# Shaping a minibinder against the antitoxin ParD

The target is the bacterial antitoxin ParD, modelled with this sequence: MPTRNVVLTDHQAALVEHLVASGRYQNASEVLREGLRLVEQREAEDASRLEALRAAAKAGIADIEAGRYKTFDTKESLRAHLKAVTAQTLAQA

The starting design is a 63-residue minibinder: SSLLERAIVRFLLDNESPFVREEPEPEEELEEGGPPYRYYPSDRGLRRIVRQLALIFERMLQQ

The two are predicted to dock like this:
């Protein structure tokens, strides 16, 4: 198991000391391991969201290629349509 | 809200978005009016894309 030296801010060092002193964690290494586990979870969730967007985009492009699309003659009409669909979608949350 | 809405709309209108065709084919001049440059999914497909963008952008705006 490799040893790594890290430089913590005063606030971070105080937080780690507090968490260990409270008995919540056995030592500073356990605080850091839990923190890294949470970072790994966030990174995995972000990657999953990006893949879902990529899949939705691919499905939309496949719909276009199958003839399921809308066309717009001007940038202004396209912008208005995108704004309307976006506002409607966000309101359904 | 309106900030999230504007960010999503700007992303979809970006010339590098997957739905923007930057260079029309030369044959378009053979048809009066020609095909439009921007093909977008129907409302169902577009709503799916917007929903995913909202999830991503909300995360970014909170940080």
């Amino acid at each position: 198991m490799p040893t790594r030296n890290v430089v913590l801010t005063d606030h971070q060092a105080a937080l780690v000391e507090h968490l260990v002193a409270s008995g919540r964690y056995q030592n500073a290494s356990e605080v850091l391991r839990e923190g890294l586990r949470l970072v790994e979870q966030r990174e995995a969730e972000d990657a999953s969201r990006l893949e879902a967007l990529r899949a939705a985009a691919k499905a939309g492009i496949a719909d276009i290629e199958a003839g399921r699309y809308k066309t717009f003659d001007t940038k202004e009409s396209l912008r208005a349509h995108l704004k309307a669909v976006t506002a409607q979608t966000l309101a359904q949350a | 809200s309106s900030l999230l809405e504007r960010a999503i709309v700007r992303f979809l209108l970006d010339n590098e978005s997957p739905f923007v065709r930057e260079e029309p084919e030369p044959e378009e001049e053979l048809e009066e009016g020609g095909p439009p440059y921007r093909y977008y999914p129907s409302d169902r497909g577009l709503r799916r894309i917007v929903r995913q963008l909202a999830l991503i952008f909300e995360r970014m705006l909170q940080q």

The site on ParD consists of two helical stretches, roughly R42 to E65 and K75 to L90, with a short strand, K70 to F72, between them. The binder lays its first helix mainly along the later stretch, pairs its second strand with the target strand, and touches both stretches with its second helix. All structures and binding effects here are computational predictions, with no experimental measurements behind them.

Each design is compared with the parent sequence, meaning the best design up to that point.

## The paired strand and its flanks

The first design carries the swap P41→V in the binder's second strand, and predicted binding is stronger. Proline rests against target G60 and I64, whereas valine contacts target F72 and forms a backbone hydrogen bond with target K70. Binder Y39 gains a backbone bond to target F72, and binder R38 trades contact with target L78 for a salt bridge to D73, while contacts from binder F19 and P36 are lost. Proline has no backbone NH to donate and valine favors strands, so better strand pairing is the likely cause. This design becomes the parent sequence.

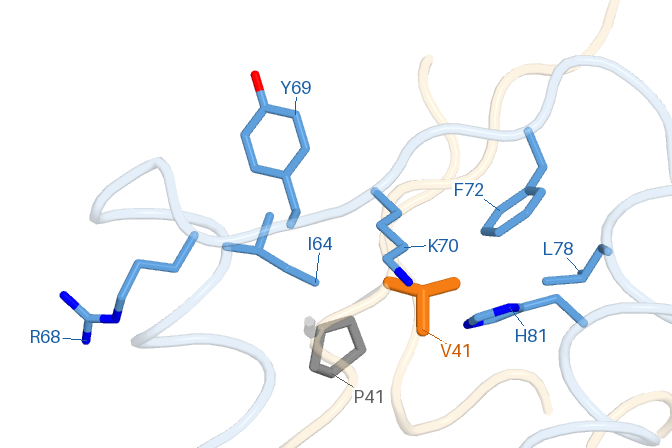
P41→V near target K70 and F72, with the old side chain gray, the new one orange and target residues blue. In every panel, a dashed line is a polar contact in that particular model; the text goes by what most predictions agree on, which may be fewer bonds.

Combining P36→I in a loop with L46→M in the second helix leaves the prediction essentially unchanged. Either residue at 36 only grazes target D73, and methionine covers the same hydrophobic pair as leucine, target L82 and V85. Neither swap is kept.

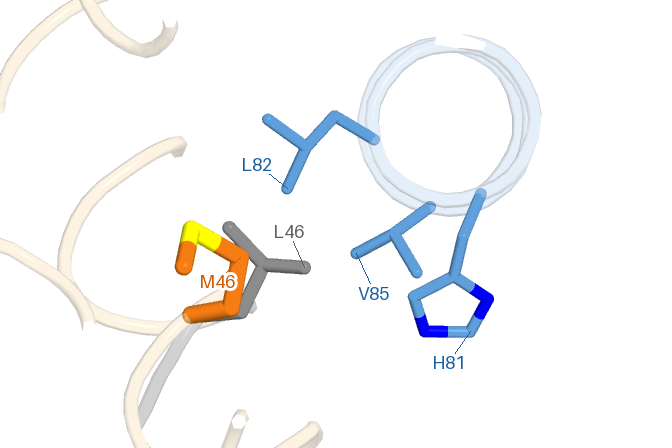
L46→M beside target H81, L82 and V85.

## The helical faces

The next design makes two swaps in the first helix, F11→W and P18→K, and scores above the parent sequence. F11 has no steady target contact, but the larger tryptophan reaches target L53. Position 18 stays peripheral, brushing target I64 before and A57 and I61 afterward. Elsewhere, binder E5 replaces L4 against target L90, and binder V9 and L13 lose target L82. Either the new hydrophobic contact or the removal of a helical proline could explain the gain. Both swaps are carried forward.

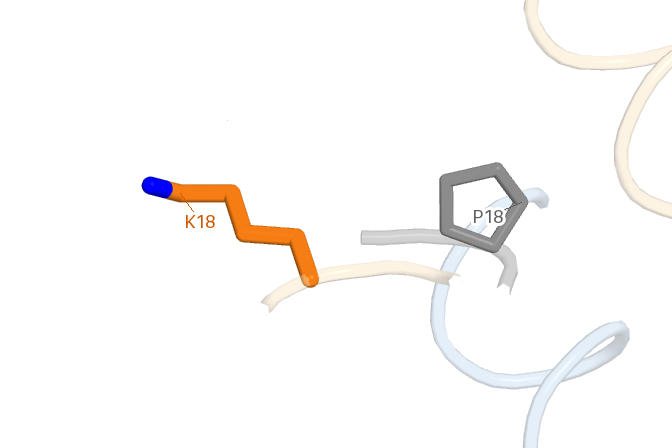
P18→K, with the old binder laid onto the new pose and no target residue close enough to draw.

With R21→A in the first strand and R48→H in the second helix, the predicted effect is neutral. Alanine still contacts target I64 but gives up the salt bridge to E65, and histidine loosens the contact with target A56. Neither arginine appears essential, and the parent sequence stands.

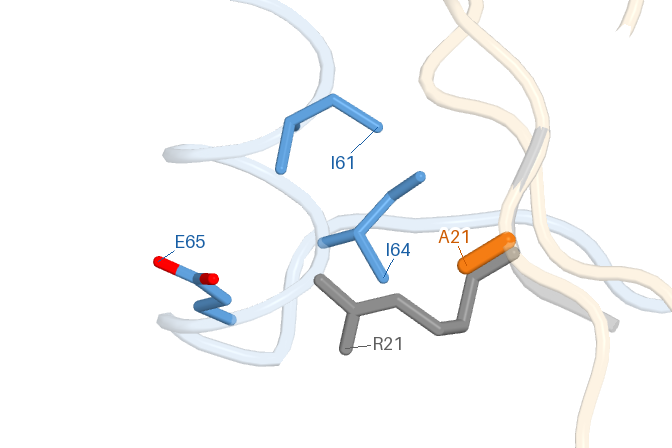
R21→A beside target I61, I64 and E65.

Pairing L12→P in the first helix with R48→E makes the modelled interaction much weaker. Glutamate keeps the contact with target A56, but proline loses leucine's hold on target L82. Binder F19 and V20 also lose target L82 and L78, respectively. A proline that removes hydrophobic packing and disturbs the helix is the likelier cause, although this design does not separate the swaps. Both are dropped.

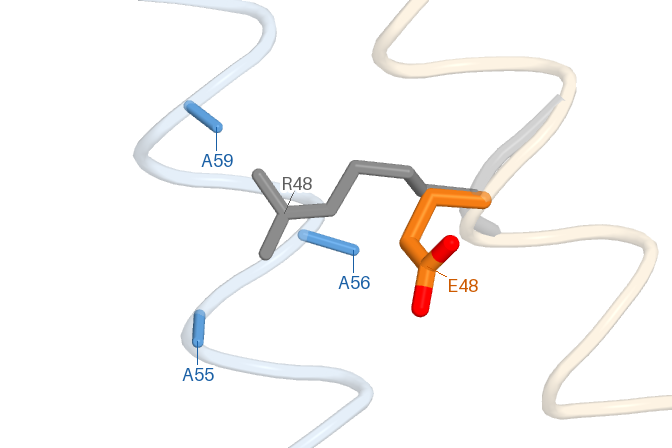
R48→E beside target A55, A56 and A59.

The swap R47→K in the second helix scores level with the parent sequence and is not kept. Both side chains are long and positive, and both only skim target V85 and T89.

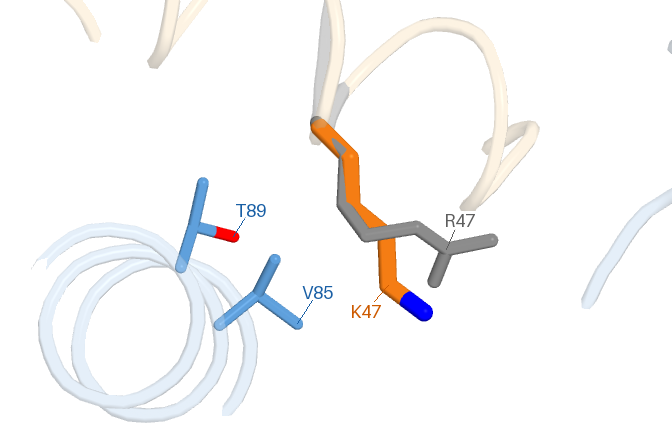
R47→K beside target V85 and T89.

For L12→R alone, the predicted effect is strongly negative. Leucine lies against target L82, while the arginine design cannot be placed reliably on ParD, so its contacts are unknown. A charge is probably costly in this nonpolar patch. Together with the proline design, this suggests that position 12 needs a hydrophobic residue suited to a helix. L12 stays.

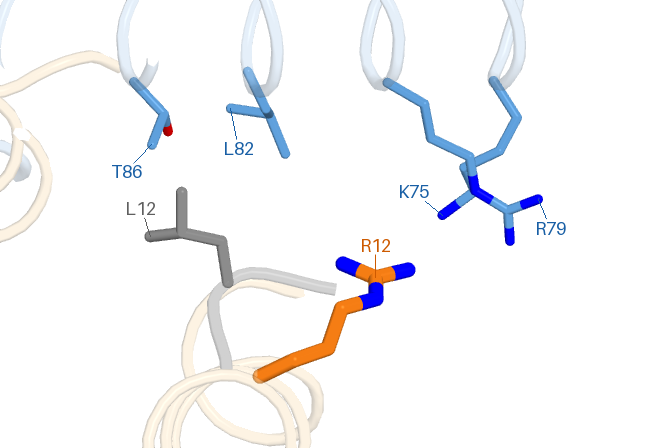
L12→R laid onto the parent's pose, near target K75, R79, L82 and T86.

## The rim, the strand and the helix ends

After K18→L in the first helix and P35→V in a loop, predicted binding is about the same. Leucine, like lysine, hardly reaches target A57 and I61, and valine loses proline's glancing contact with target D73 and T74. Lysine itself therefore seems unnecessary at 18. The parent sequence is retained.

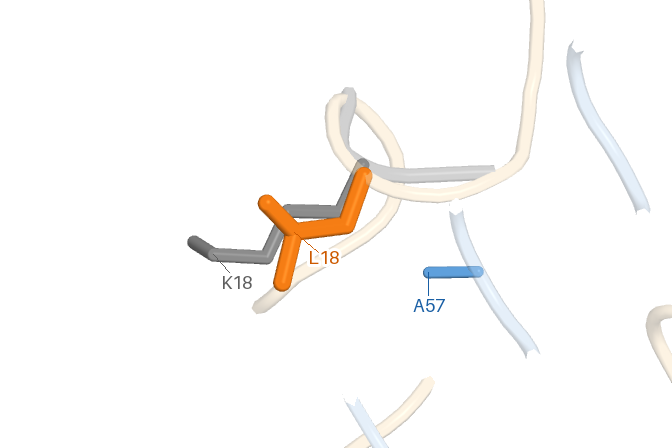
K18→L near target A57.

A design with V41→E in the second strand and I56→W in the second helix scores far below the parent sequence. In the parent, V41 pairs with target K70 and contacts F72, while binder I56 lies against target R49 and L53. The variant has no dependable pose. Glutamate may put a charge against the ring of target F72, or tryptophan may crowd the target helix, but the two effects cannot be told apart. Both swaps are discarded.

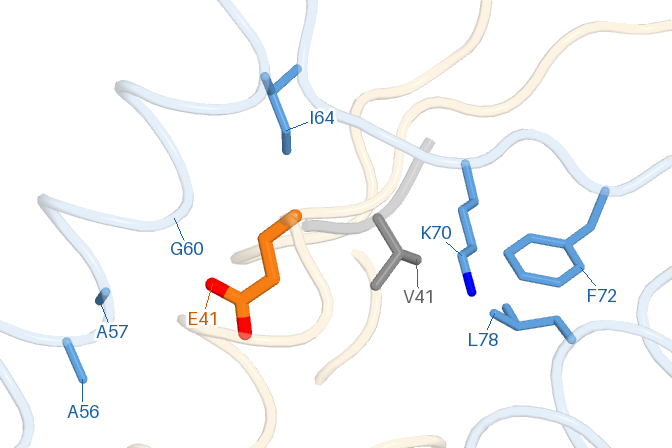
V41→E with nearby target residues including I64, K70, F72 and L78.

The modelled interaction holds steady with V9→N in the first helix and Y39→M in the second strand. Asparagine keeps valine's contacts with target K83 and T86 and adds a hydrogen bond to T86. Methionine preserves the backbone bond to target F72 and the packing along F72 to K75 and L78. A backbone bond needs no particular side chain, which may help explain why the ring appears replaceable. Neither swap is adopted.

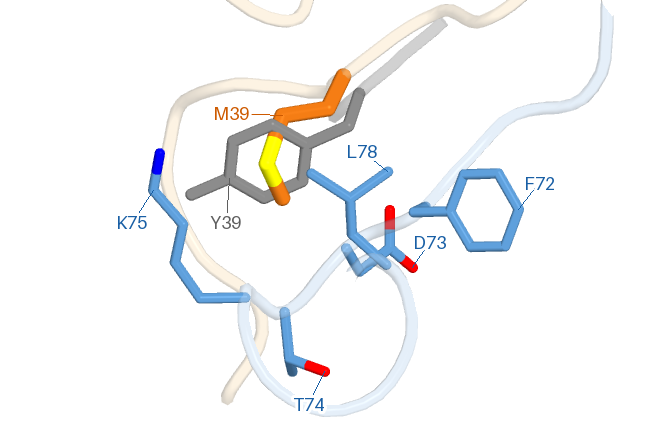
Y39→M beside target F72, D73, T74, K75 and L78.

On its own, V9→E has no appreciable predicted effect. Glutamate touches target K83 and T86 just as valine does, and no salt bridge appears despite the neighboring lysine. The position seems to tolerate polar residues, and the parent keeps valine.

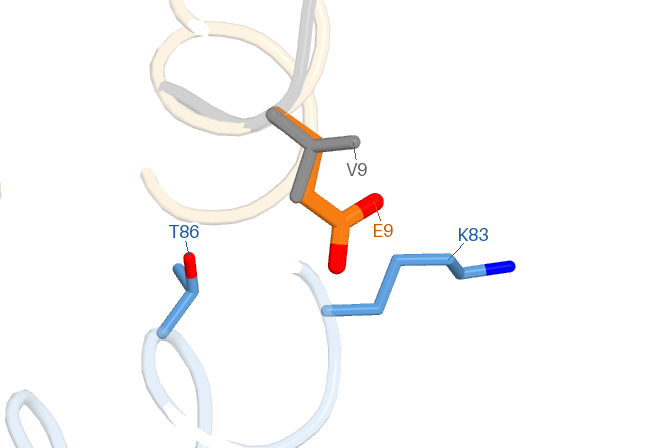
V9→E beside target K83 and T86.

Near the end of the second helix, R59→M scores about even with the parent sequence. Arginine forms salt bridges with target E45 and D46 but also sits near the positive target residues R42 and R49. Methionine simply rests on target R49. Attraction and repulsion are removed together and may roughly cancel. R59 stays.

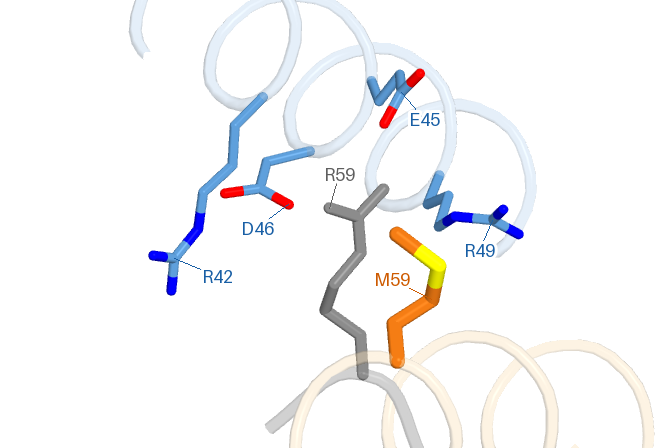
R59→M among target R42, E45, D46 and R49.

Reversing a charge with K18→E leaves predicted binding where it was, and the swap is not kept. Glutamate has the same faint contact with target A57 and I61. Since positive, negative and hydrophobic residues fare alike here, the earlier gain probably comes from W11, the loss of P18, or both.

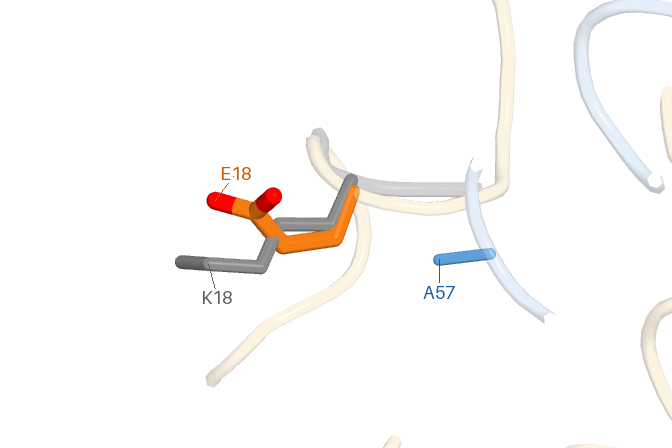
K18→E near target A57.

The predicted effect of E5→F in the first helix with R47→T in the second is neutral. Phenylalanine adds target K83 and T86 to the existing contacts with A87 and L90, while threonine remains at the fringe of target V85 and T89. Target L90 gains binder L4 and loses binder V50. The contacts do not explain why the broader packing brings no benefit. The parent sequence is unchanged.

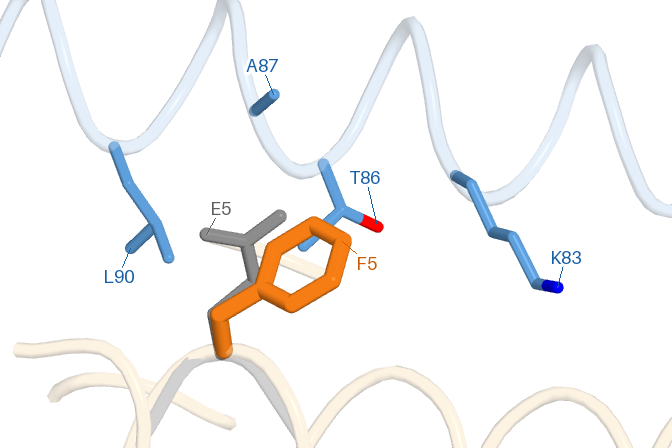
E5→F beside target K83, T86, A87 and L90.

## The strand edges and neighboring loops

With R38→Y in the second strand and S42→Y in the loop after it, predicted binding is much weaker. Y38 makes a backbone bond to target F72 but loses arginine's contact with target T71 and salt bridge to D73. Y42 lies against target D63 and R68, giving up serine's contact with target G60 and hydrogen bond to D63. Binder F19 also loses target L82. Lost polar interactions or excess bulk at 42 could be responsible, and neither swap is tested alone. Both are rejected.

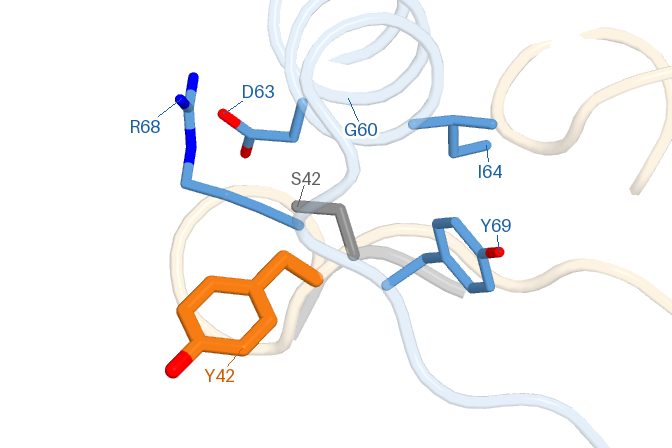
S42→Y beside target G60, D63, I64, R68 and Y69.

The loop swap E25→R scores on a par with the parent sequence and is not carried forward. It turns a like-charge approach to target D73 into a salt bridge, so the contacts alone would suggest a gain. Competition from water may make such a loop interaction worth little.

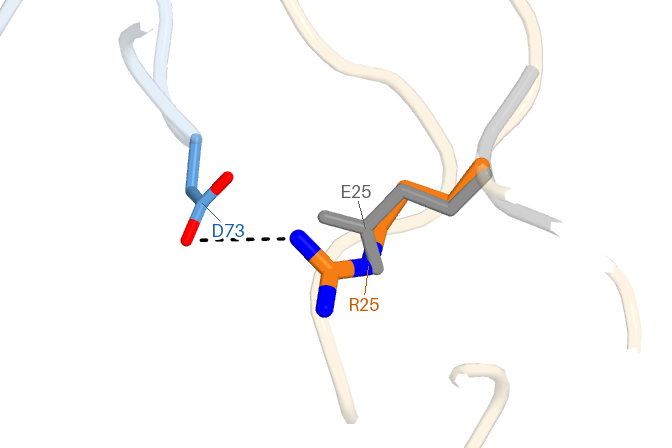
E25→R near target D73.

With V20→I, in the loop after the first helix, the modelled interaction is about as strong as before. Both branched hydrophobic residues contact target L78, and binder R21 picks up target I61 without evident benefit. V20 stays.

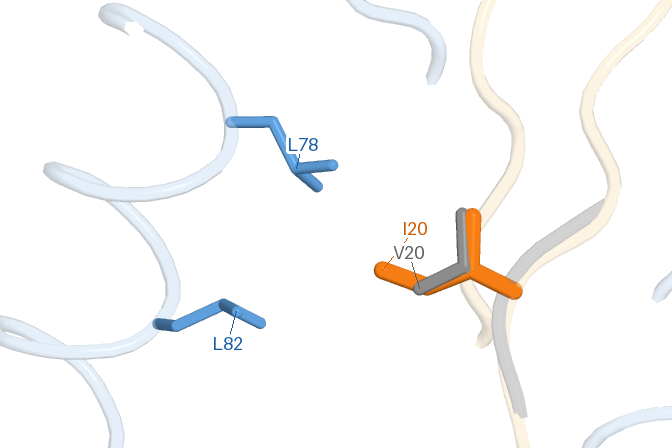
V20→I beside target L78 and L82.

## The whole interface

The best design of the series carries F11→W, P18→K and P41→V. It scores far above the starting design, and its interface is predicted with confidence.

Its sequence is: SSLLERAIVRWLLDNESKFVREEPEPEEELEEGGPPYRYYVSDRGLRRIVRQLALIFERMLQQ

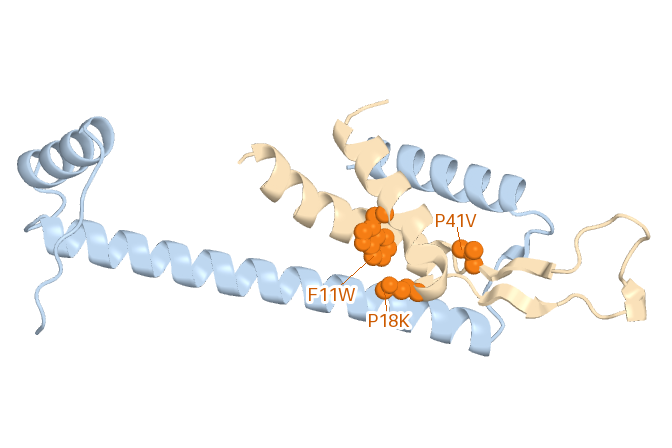
The final complex, with ParD pale blue, the binder pale orange and the side chains from F11→W, P18→K and P41→V as orange spheres.

The predictions favor a binder that pairs with ParD's short strand and covers the helices on either side with hydrophobic residues. Binder positions 39 and 41 supply backbone bonds to target F72 and K70. Valine suits 41, while tyrosine or methionine serves at 39. Binder L12, F19 and L46 cover target L82, and binder W11, I49 and I56 gather around target L53. Around the strand, the favored design keeps a positive R38 near target D73 and a small, hydrogen-bonding S42 near target D63. Binder positions 9, 18 and 47 accept varied side chains, and a new salt bridge at 25 brings no predicted gain.

The predictions argue most directly against proline at 41 and arginine at 12. With less certainty, because the swaps come in pairs, they also disfavor proline at 12, glutamate at 41 with tryptophan at 56, and tyrosines at both 38 and 42.